# Shaping a nanobody against an Apibacter DUF1508 protein

The target is a DUF1508 domain-containing protein from Apibacter.

Target sequence: MTLTNNNKKFYFEIHKYKDNLFYFNLKDEEGNIYLESDLYVRKTSCQEELKSVIRNFKNEDRFRVIQTFDKKWIFLLRDESGEIIVESPSFETKEEAISLIKNLKNLSLKTPVVDNTKIKN

Starting nanobody, numbered sequentially along the chain: DVQLVESGGGLVQAGGSLRLSCAASGFIFSNHHMYWGRQAPGKGREWVSFISKNGGDTAYASSVKGRFTISRDNAKNTLYLQMNNLKPEDTALYYCAKALVRGGNPSFSWGQGTQVTVSS

Modelled complex:
């Protein structure tokens, strides 16, 4: 039995930090955070990185699962140039990291994106 | 554990130049945007400069534009700040930093800093 459900619904959020920095994260319907980006000084750069990340999820060869010094596990995602574009959170087991990668490969540019930088309500 | 070690500070006369370095370890340097900040005596820490993880995008505080240049060498895990035409108001403890976003709460990991003192 797998640790994850392939029908789990994911969405991205774009956030502003201290009025001049931007980041995105990937969440499920329960609000659990699965990926977090770096901070960007331009919203357009943040949005382009989000799209680049989704495009690269499709290529299994661009993921690398590694063990860190604390005996936990992360995965890295590289783009076509070999640049690292995602560093995952730490997982207690290798299987947890691999399970998330399988879910990410199912995502597309149709994945919902909630833009929290323009909230007027 | 993130380690950021700044160097290259010192005493310089106004109009002079210094080049700061920041040696990074404990994280994948090429996957992170990097920042310089500074803290003048009796003041809060302020942002100075930004460079994207691949070096293709940079930004500067208005007070240093045209005088300071941020750069990075991802093969050497090193961040740089070239400071030209230094002024007494540039006197500060200079820090390099990386962002840390965990649980939706952005923060920064800072080094211990390197002192820059500009005499008139």
């Amino acid at each position: 039995m797998t640790l994850t459900n392939n029908n789990k619904k994911f969405y991205f959020e774009i956030h502003k930090y201290k009025d001049n920095l931007f980041y995105f994260n990937l969440k499920d319907e329960e609000g659990n955070i699965y990926l977090e980006s770096d901070l960007y000084v331009r919203k357009t750069s943040c949005q382009e990185e989000l799209k680049s990340v989704i495009r690269n999820f499709k290529n299994e060869d661009r993921f690398r699962v590694i063990q860190t010094f604390d005996k936990k596990w992360i995965f890295l995602l590289r783009d076509e140039s070999g640049e690292i574009i995602v560093e995952s959170p730490s997982f207690e087991t290798k299987e947890e990291a691999i399970s998330l990668i399988k879910n990410l490969k199912n995502l597309s540019l149709k994945t919902p994106v909630v833009d929290n930088t323009k909230i007027k309500n | 554990d993130v380690q950021l070690v700044e160097s290259g500070g010192g005493l310089v006369q106004a109009g002079g130049s210094l080049r700061l370095s920041c040696a990074a370890s404990g994280f994948i340097f090429s996957n992170h945007h990097m920042y310089w900040g500074r803290q003048a005596p009796g003041k809060g820490r302020e942002w100075v400069s930004f460079i994207s993880k691949n070096g293709g995008d940079t930004a500067y505080a208005s007070s240093v534009k045209g005088r300071f240049t941020i750069s990075r060498d991802n093969a050497k895990n090193t961040l740089y700040l070239q400071m030209n035409n230094l002024k007494p108001e540039d006197t500060a403890l200079y820090y390099c930093a990386k962002a840390l976003v965990r649980g939706g709460n952005p923060s920064f990991s800072w080094g211990q800093g390197t002192q820059v003192t500009v005499s008139s």

Every structure and outcome here comes from computational prediction, and none is measured.

## CDR1 and the target's D38 and I84 patches

Q: Evaluate H33N in the binder's CDR1: better binder, worse binder, or equivalent?

A: A far better binder, by prediction. The starting nanobody cannot be placed reliably on the target. With the swap, N33 rests against target loop residues D38 and Y40, makes a backbone hydrogen bond to D38, and hydrogen-bonds to the backbone of target L39. A short amide seems well suited to this exposed main chain. The design becomes the template, the best so far, on which further swaps are made.

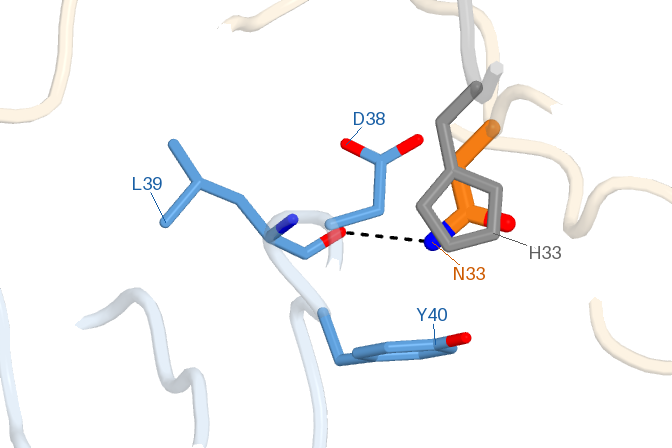
H33N beside target D38, L39 and Y40, with the old side chain gray, the new one orange and target residues blue. Only one of the repeated predictions is pictured each time, with dashes for its possible hydrogen bonds; only those that persist from model to model count as bonds in the text.

Q: What's N33W likely to do to binding?

A: Likely diminish it greatly. Where N33 bonds to the target loop, W33 leaves the binder without a dependable position. The bulky indole probably neither fits nor reproduces the amide's bonding. The template keeps N33.

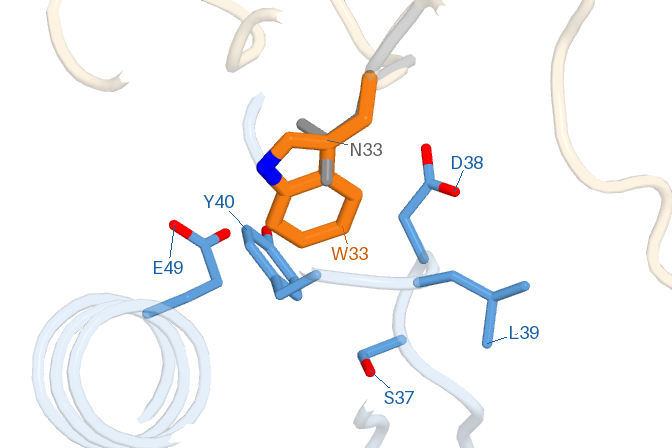
N33W laid onto the template's pose, near target S37, D38, L39, Y40 and E49.

Q: What is the expected binding outcome of N31L, also in CDR1, relative to the template?

A: Likely improved. N31 touches only target I84, while L31 spreads across I84, I85 and V86. Leucine plausibly matches this nonpolar stretch better than a polar amide does. L31 joins the template.

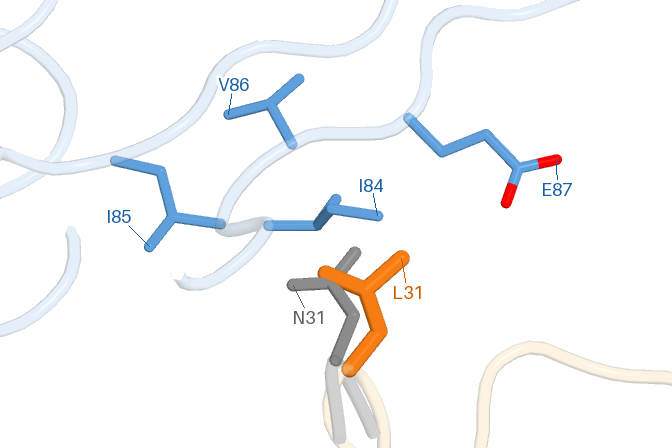
N31L with target I84, I85, V86 and E87.

Q: Could the neighboring swap H32R give the binder a tighter hold on the target?

A: Yes, a tighter hold is predicted. H32 hydrogen-bonds to target D38, whereas R32 only grazes D38 and E87, so the contacts don't explain the gain. A positive charge near two acidic residues may help at a distance. R32 is carried forward.

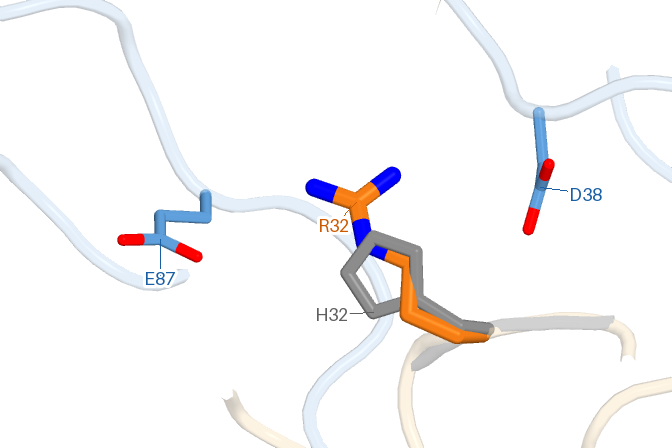
H32R with target D38 and E87.

Q: With R32 in place, does L31N make a better binder, a worse one, or an equivalent?

A: A far worse one, as modelled. L31 now lies along target I84, I85, V86 and E87, and N31 trades all that for a hydrogen bond to the I84 backbone. Binder D57 gains contact with target R42, but the lost packing appears to matter more. L31 stays.

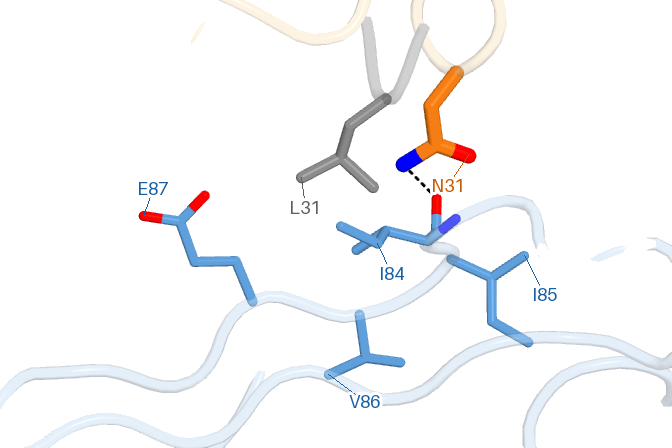
L31N alongside target I84, I85, V86 and E87.

## Around target L39

Q: What's A99D, in CDR3, likely to do to binding?

A: Likely weaken it sharply. A99 sits against target L39, and with D99 no convincing complex emerges. Pressing a carboxylate against leucine would strip water from the charge without offering it a partner, which may be the problem. The template keeps A99.

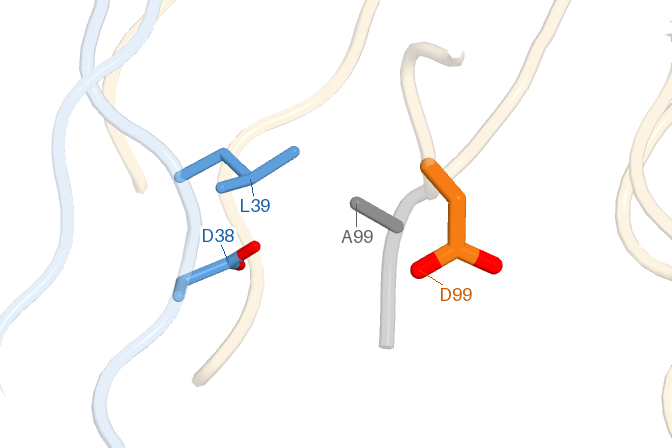
A99D laid onto the template's pose, near target D38 and L39.

Q: How is N33K expected to bind relative to the template?

A: Likely much more weakly. N33's bonds to target D38 and L39 give way to an uncertain placement of the whole binder. Lysine can donate hydrogen bonds, but its length and charge probably suit this spot poorly, even beside acidic D38. N33 remains.

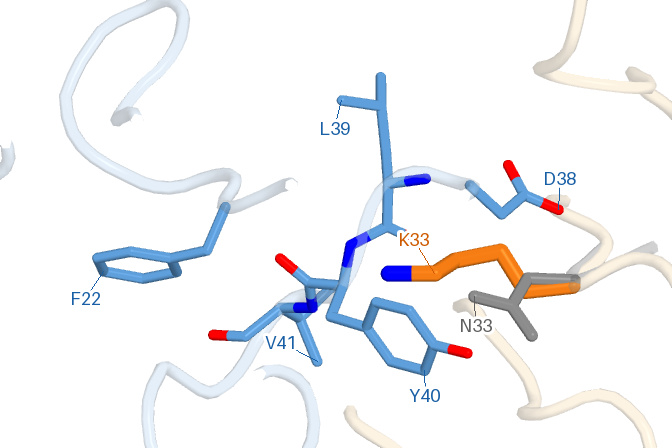
N33K laid onto the template's pose, near target F22, D38, L39, Y40 and V41.

## CDR3 beside target E36

Q: Could G103L tighten the binder's hold?

A: No, the predicted hold stays similar. L103 keeps glycine's backbone hydrogen bond to target E36 and adds packing against target I33 and P89, while binder P106 and F108 pick up target Y17. However, binder V101 loses target Y23 and L39, and binder G104 loses its backbone bond to Y23. Gains and losses seem to cancel, and the template is unchanged.

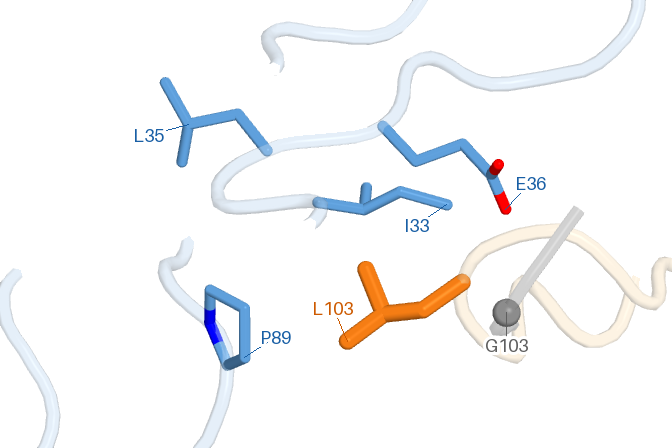
G103L with target I33, L35, E36 and P89.

Q: Evaluate R102Y: better binder, worse binder, or equivalent?

A: Equivalent, by prediction. Arginine and tyrosine both merely brush target E36, which suggests that neither contributes much. Binder D57 gains contact with target R42, to no evident benefit. The template stays as it is.

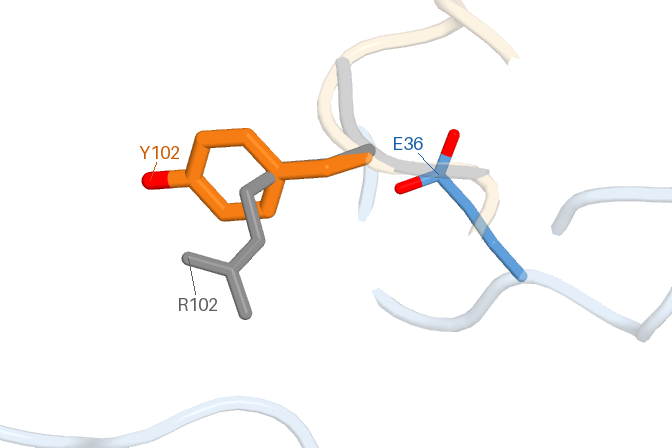
R102Y next to target E36.

## CDR1 side chains facing target I84 and D38

Q: What's L31W likely to do to binding?

A: Likely diminish it greatly. W31 reaches target L76 and retains I84 and E87, but gives up leucine's contacts with I85 and V86. Binder I28 also comes away from target I84. Being hydrophobic is apparently not enough, as the broad ring may be the wrong shape for this surface. L31 is retained.

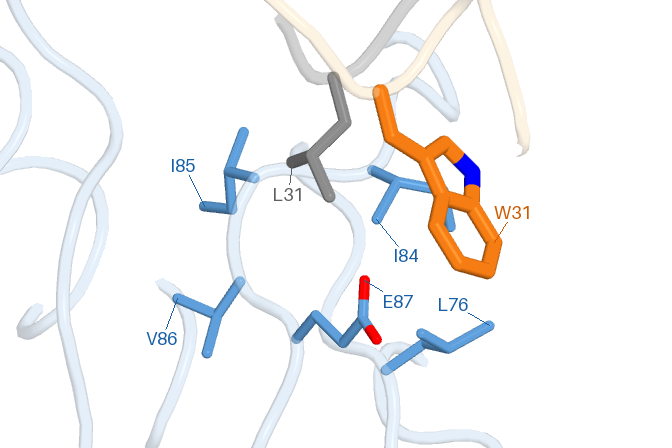
L31W with target L76, I84, I85, V86 and E87.

Q: What is the expected binding outcome of N33L relative to the template?

A: Likely severely impaired. L33 keeps the backbone bond to target D38, but loses the packing against D38 and Y40 and touches L39 without hydrogen-bonding to it. Binder Y35 and F108 also lose their grip on target L39. A new salt bridge from binder R32 to target E87 and a contact from binder D57 to target V41 don't compensate. Since leucine is close to asparagine in size, the amide itself probably matters. N33 stays.

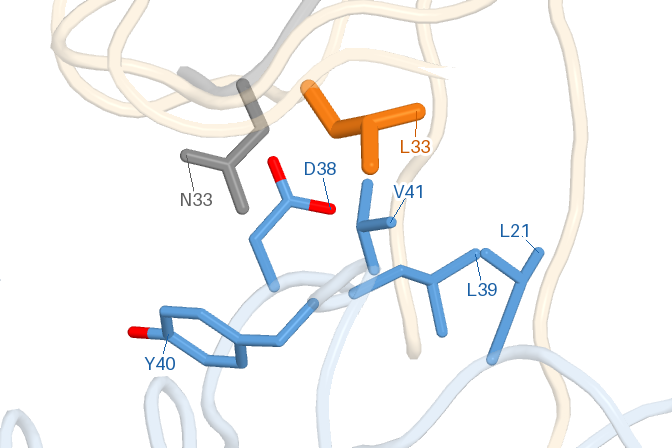
N33L among target L21, D38, L39, Y40 and V41.

## CDR3 and the target's strands

Q: Could R102Y/G103L/G104N give the binder a tighter hold?

A: Yes, the computed hold is tighter. Y102 skims target E36 as arginine does, and L103 adds contact with target I33 while keeping its backbone bond to E36. G104 bonds to target Y23 and E36 through its backbone, whereas N104 keeps the E36 bond and hydrogen-bonds to Y23 and N25.

R102Y and G103L each change little alone, so it is tempting to credit the new amide. But G104N is not tested by itself, and the gain may depend on the combination. All three swaps enter the template.

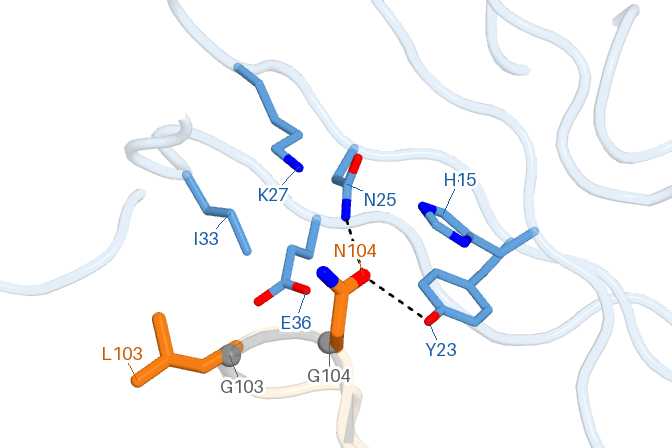
G104N and G103L with target H15, Y23, N25, K27, I33 and E36.

## CDR1 along target E83 to E87

Q: Evaluate L31P: better binder, worse binder, or equivalent?

A: A worse binder, as predicted. P31 holds target I84 and I85 but drops V86 and E87, and binder V101 loses target Y23. Elsewhere, binder I28 meets target L76, while binder S30 and N74 gain hydrogen bonds to the target's I84 backbone and E83, respectively. Proline's shorter reach and constrained backbone may outweigh those additions. The template keeps L31.

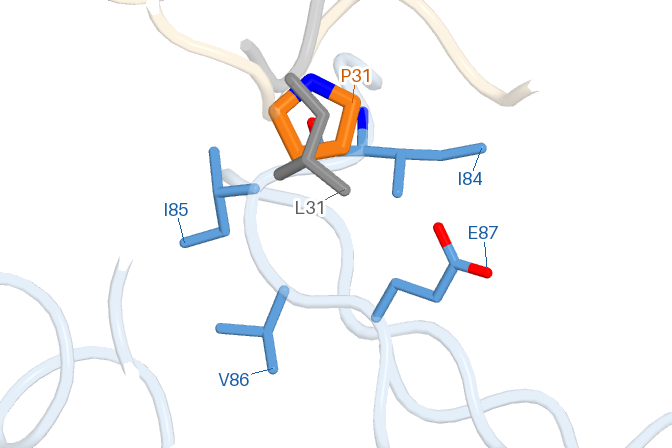
L31P with target I84, I85, V86 and E87.

Q: What's S30G likely to do to binding?

A: Likely nothing much. S30 scarcely reaches target E83, and G30 is just as marginal against target I84, so the hydroxyl seems dispensable. The swap is not carried forward.

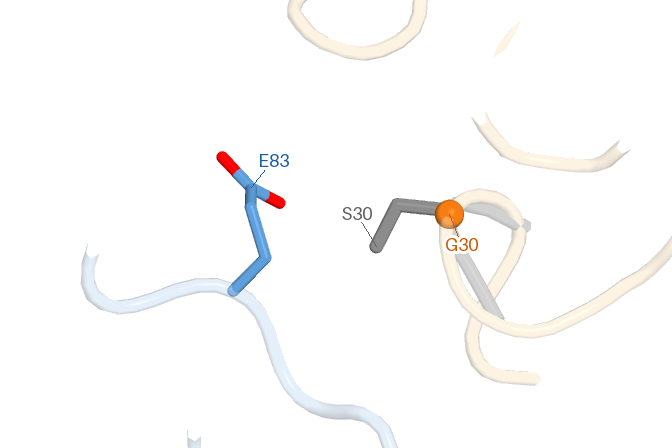
S30G near target E83.

## The base of CDR3 at target L39

Q: How is A99L expected to bind relative to the template?

A: Likely far more weakly. L99 touches target L39 just as alanine does, but binder P106 and F108 both lose that residue, and a new contact from binder A59 to target V41 doesn't make up for it. The larger side chain probably crowds its neighbors away. A99 stays.

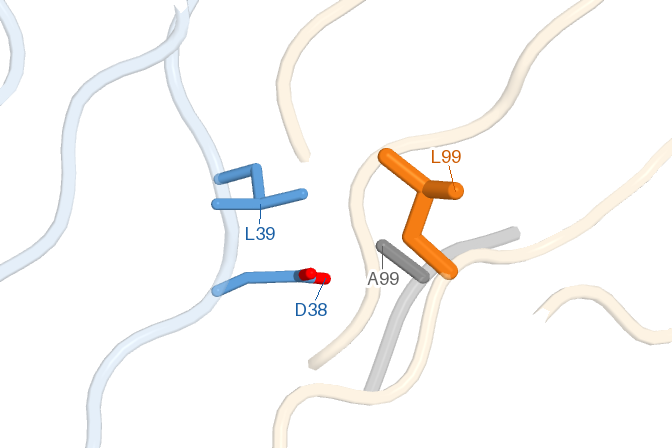
A99L beside target D38 and L39.

## The whole interface

The best design carries N31L/H32R/H33N/R102Y/G103L/G104N. It has a confidently modelled interface and is predicted to bind far better than the starting nanobody.

Final sequence: DVQLVESGGGLVQAGGSLRLSCAASGFIFSLRNMYWGRQAPGKGREWVSFISKNGGDTAYASSVKGRFTISRDNAKNTLYLQMNNLKPEDTALYYCAKALVYLNNPSFSWGQGTQVTVSS

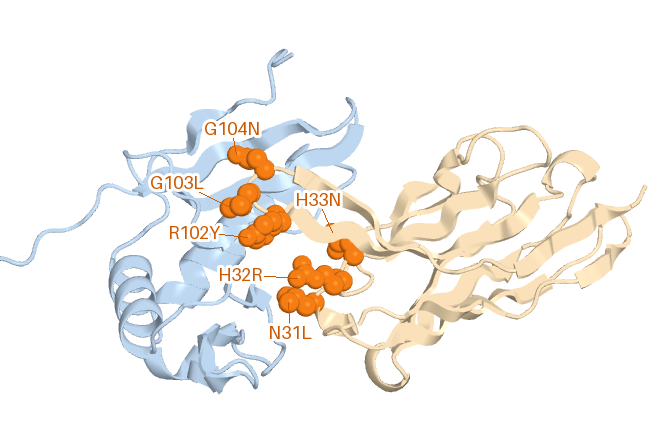
The final complex, with the target pale blue, the binder pale orange and side chains that differ from the start as orange spheres.

In CDR1, the predictions favor asparagine at binder position 33 to bond with the target's D38 to Y40 loop, and leucine at 31 to cover target I84 to E87. They prefer arginine to histidine at 32, possibly for its charge.

In CDR3, they favor a small, uncharged alanine at 99, which shares target L39 with binder V101, P106 and F108. Y102, L103 and N104 are favored as a set, with leucine against target I33 and the amide bonding to target Y23 and N25. Binder K53 and D57 in CDR2 form salt bridges with target E49 and R42, respectively, though no swap tests their value.

The predictions argue against histidine, tryptophan, lysine or leucine at binder position 33, against asparagine, tryptophan or proline at 31, and against aspartate or leucine at 99. At these positions, the target appears to want both the matching size and the matching chemistry.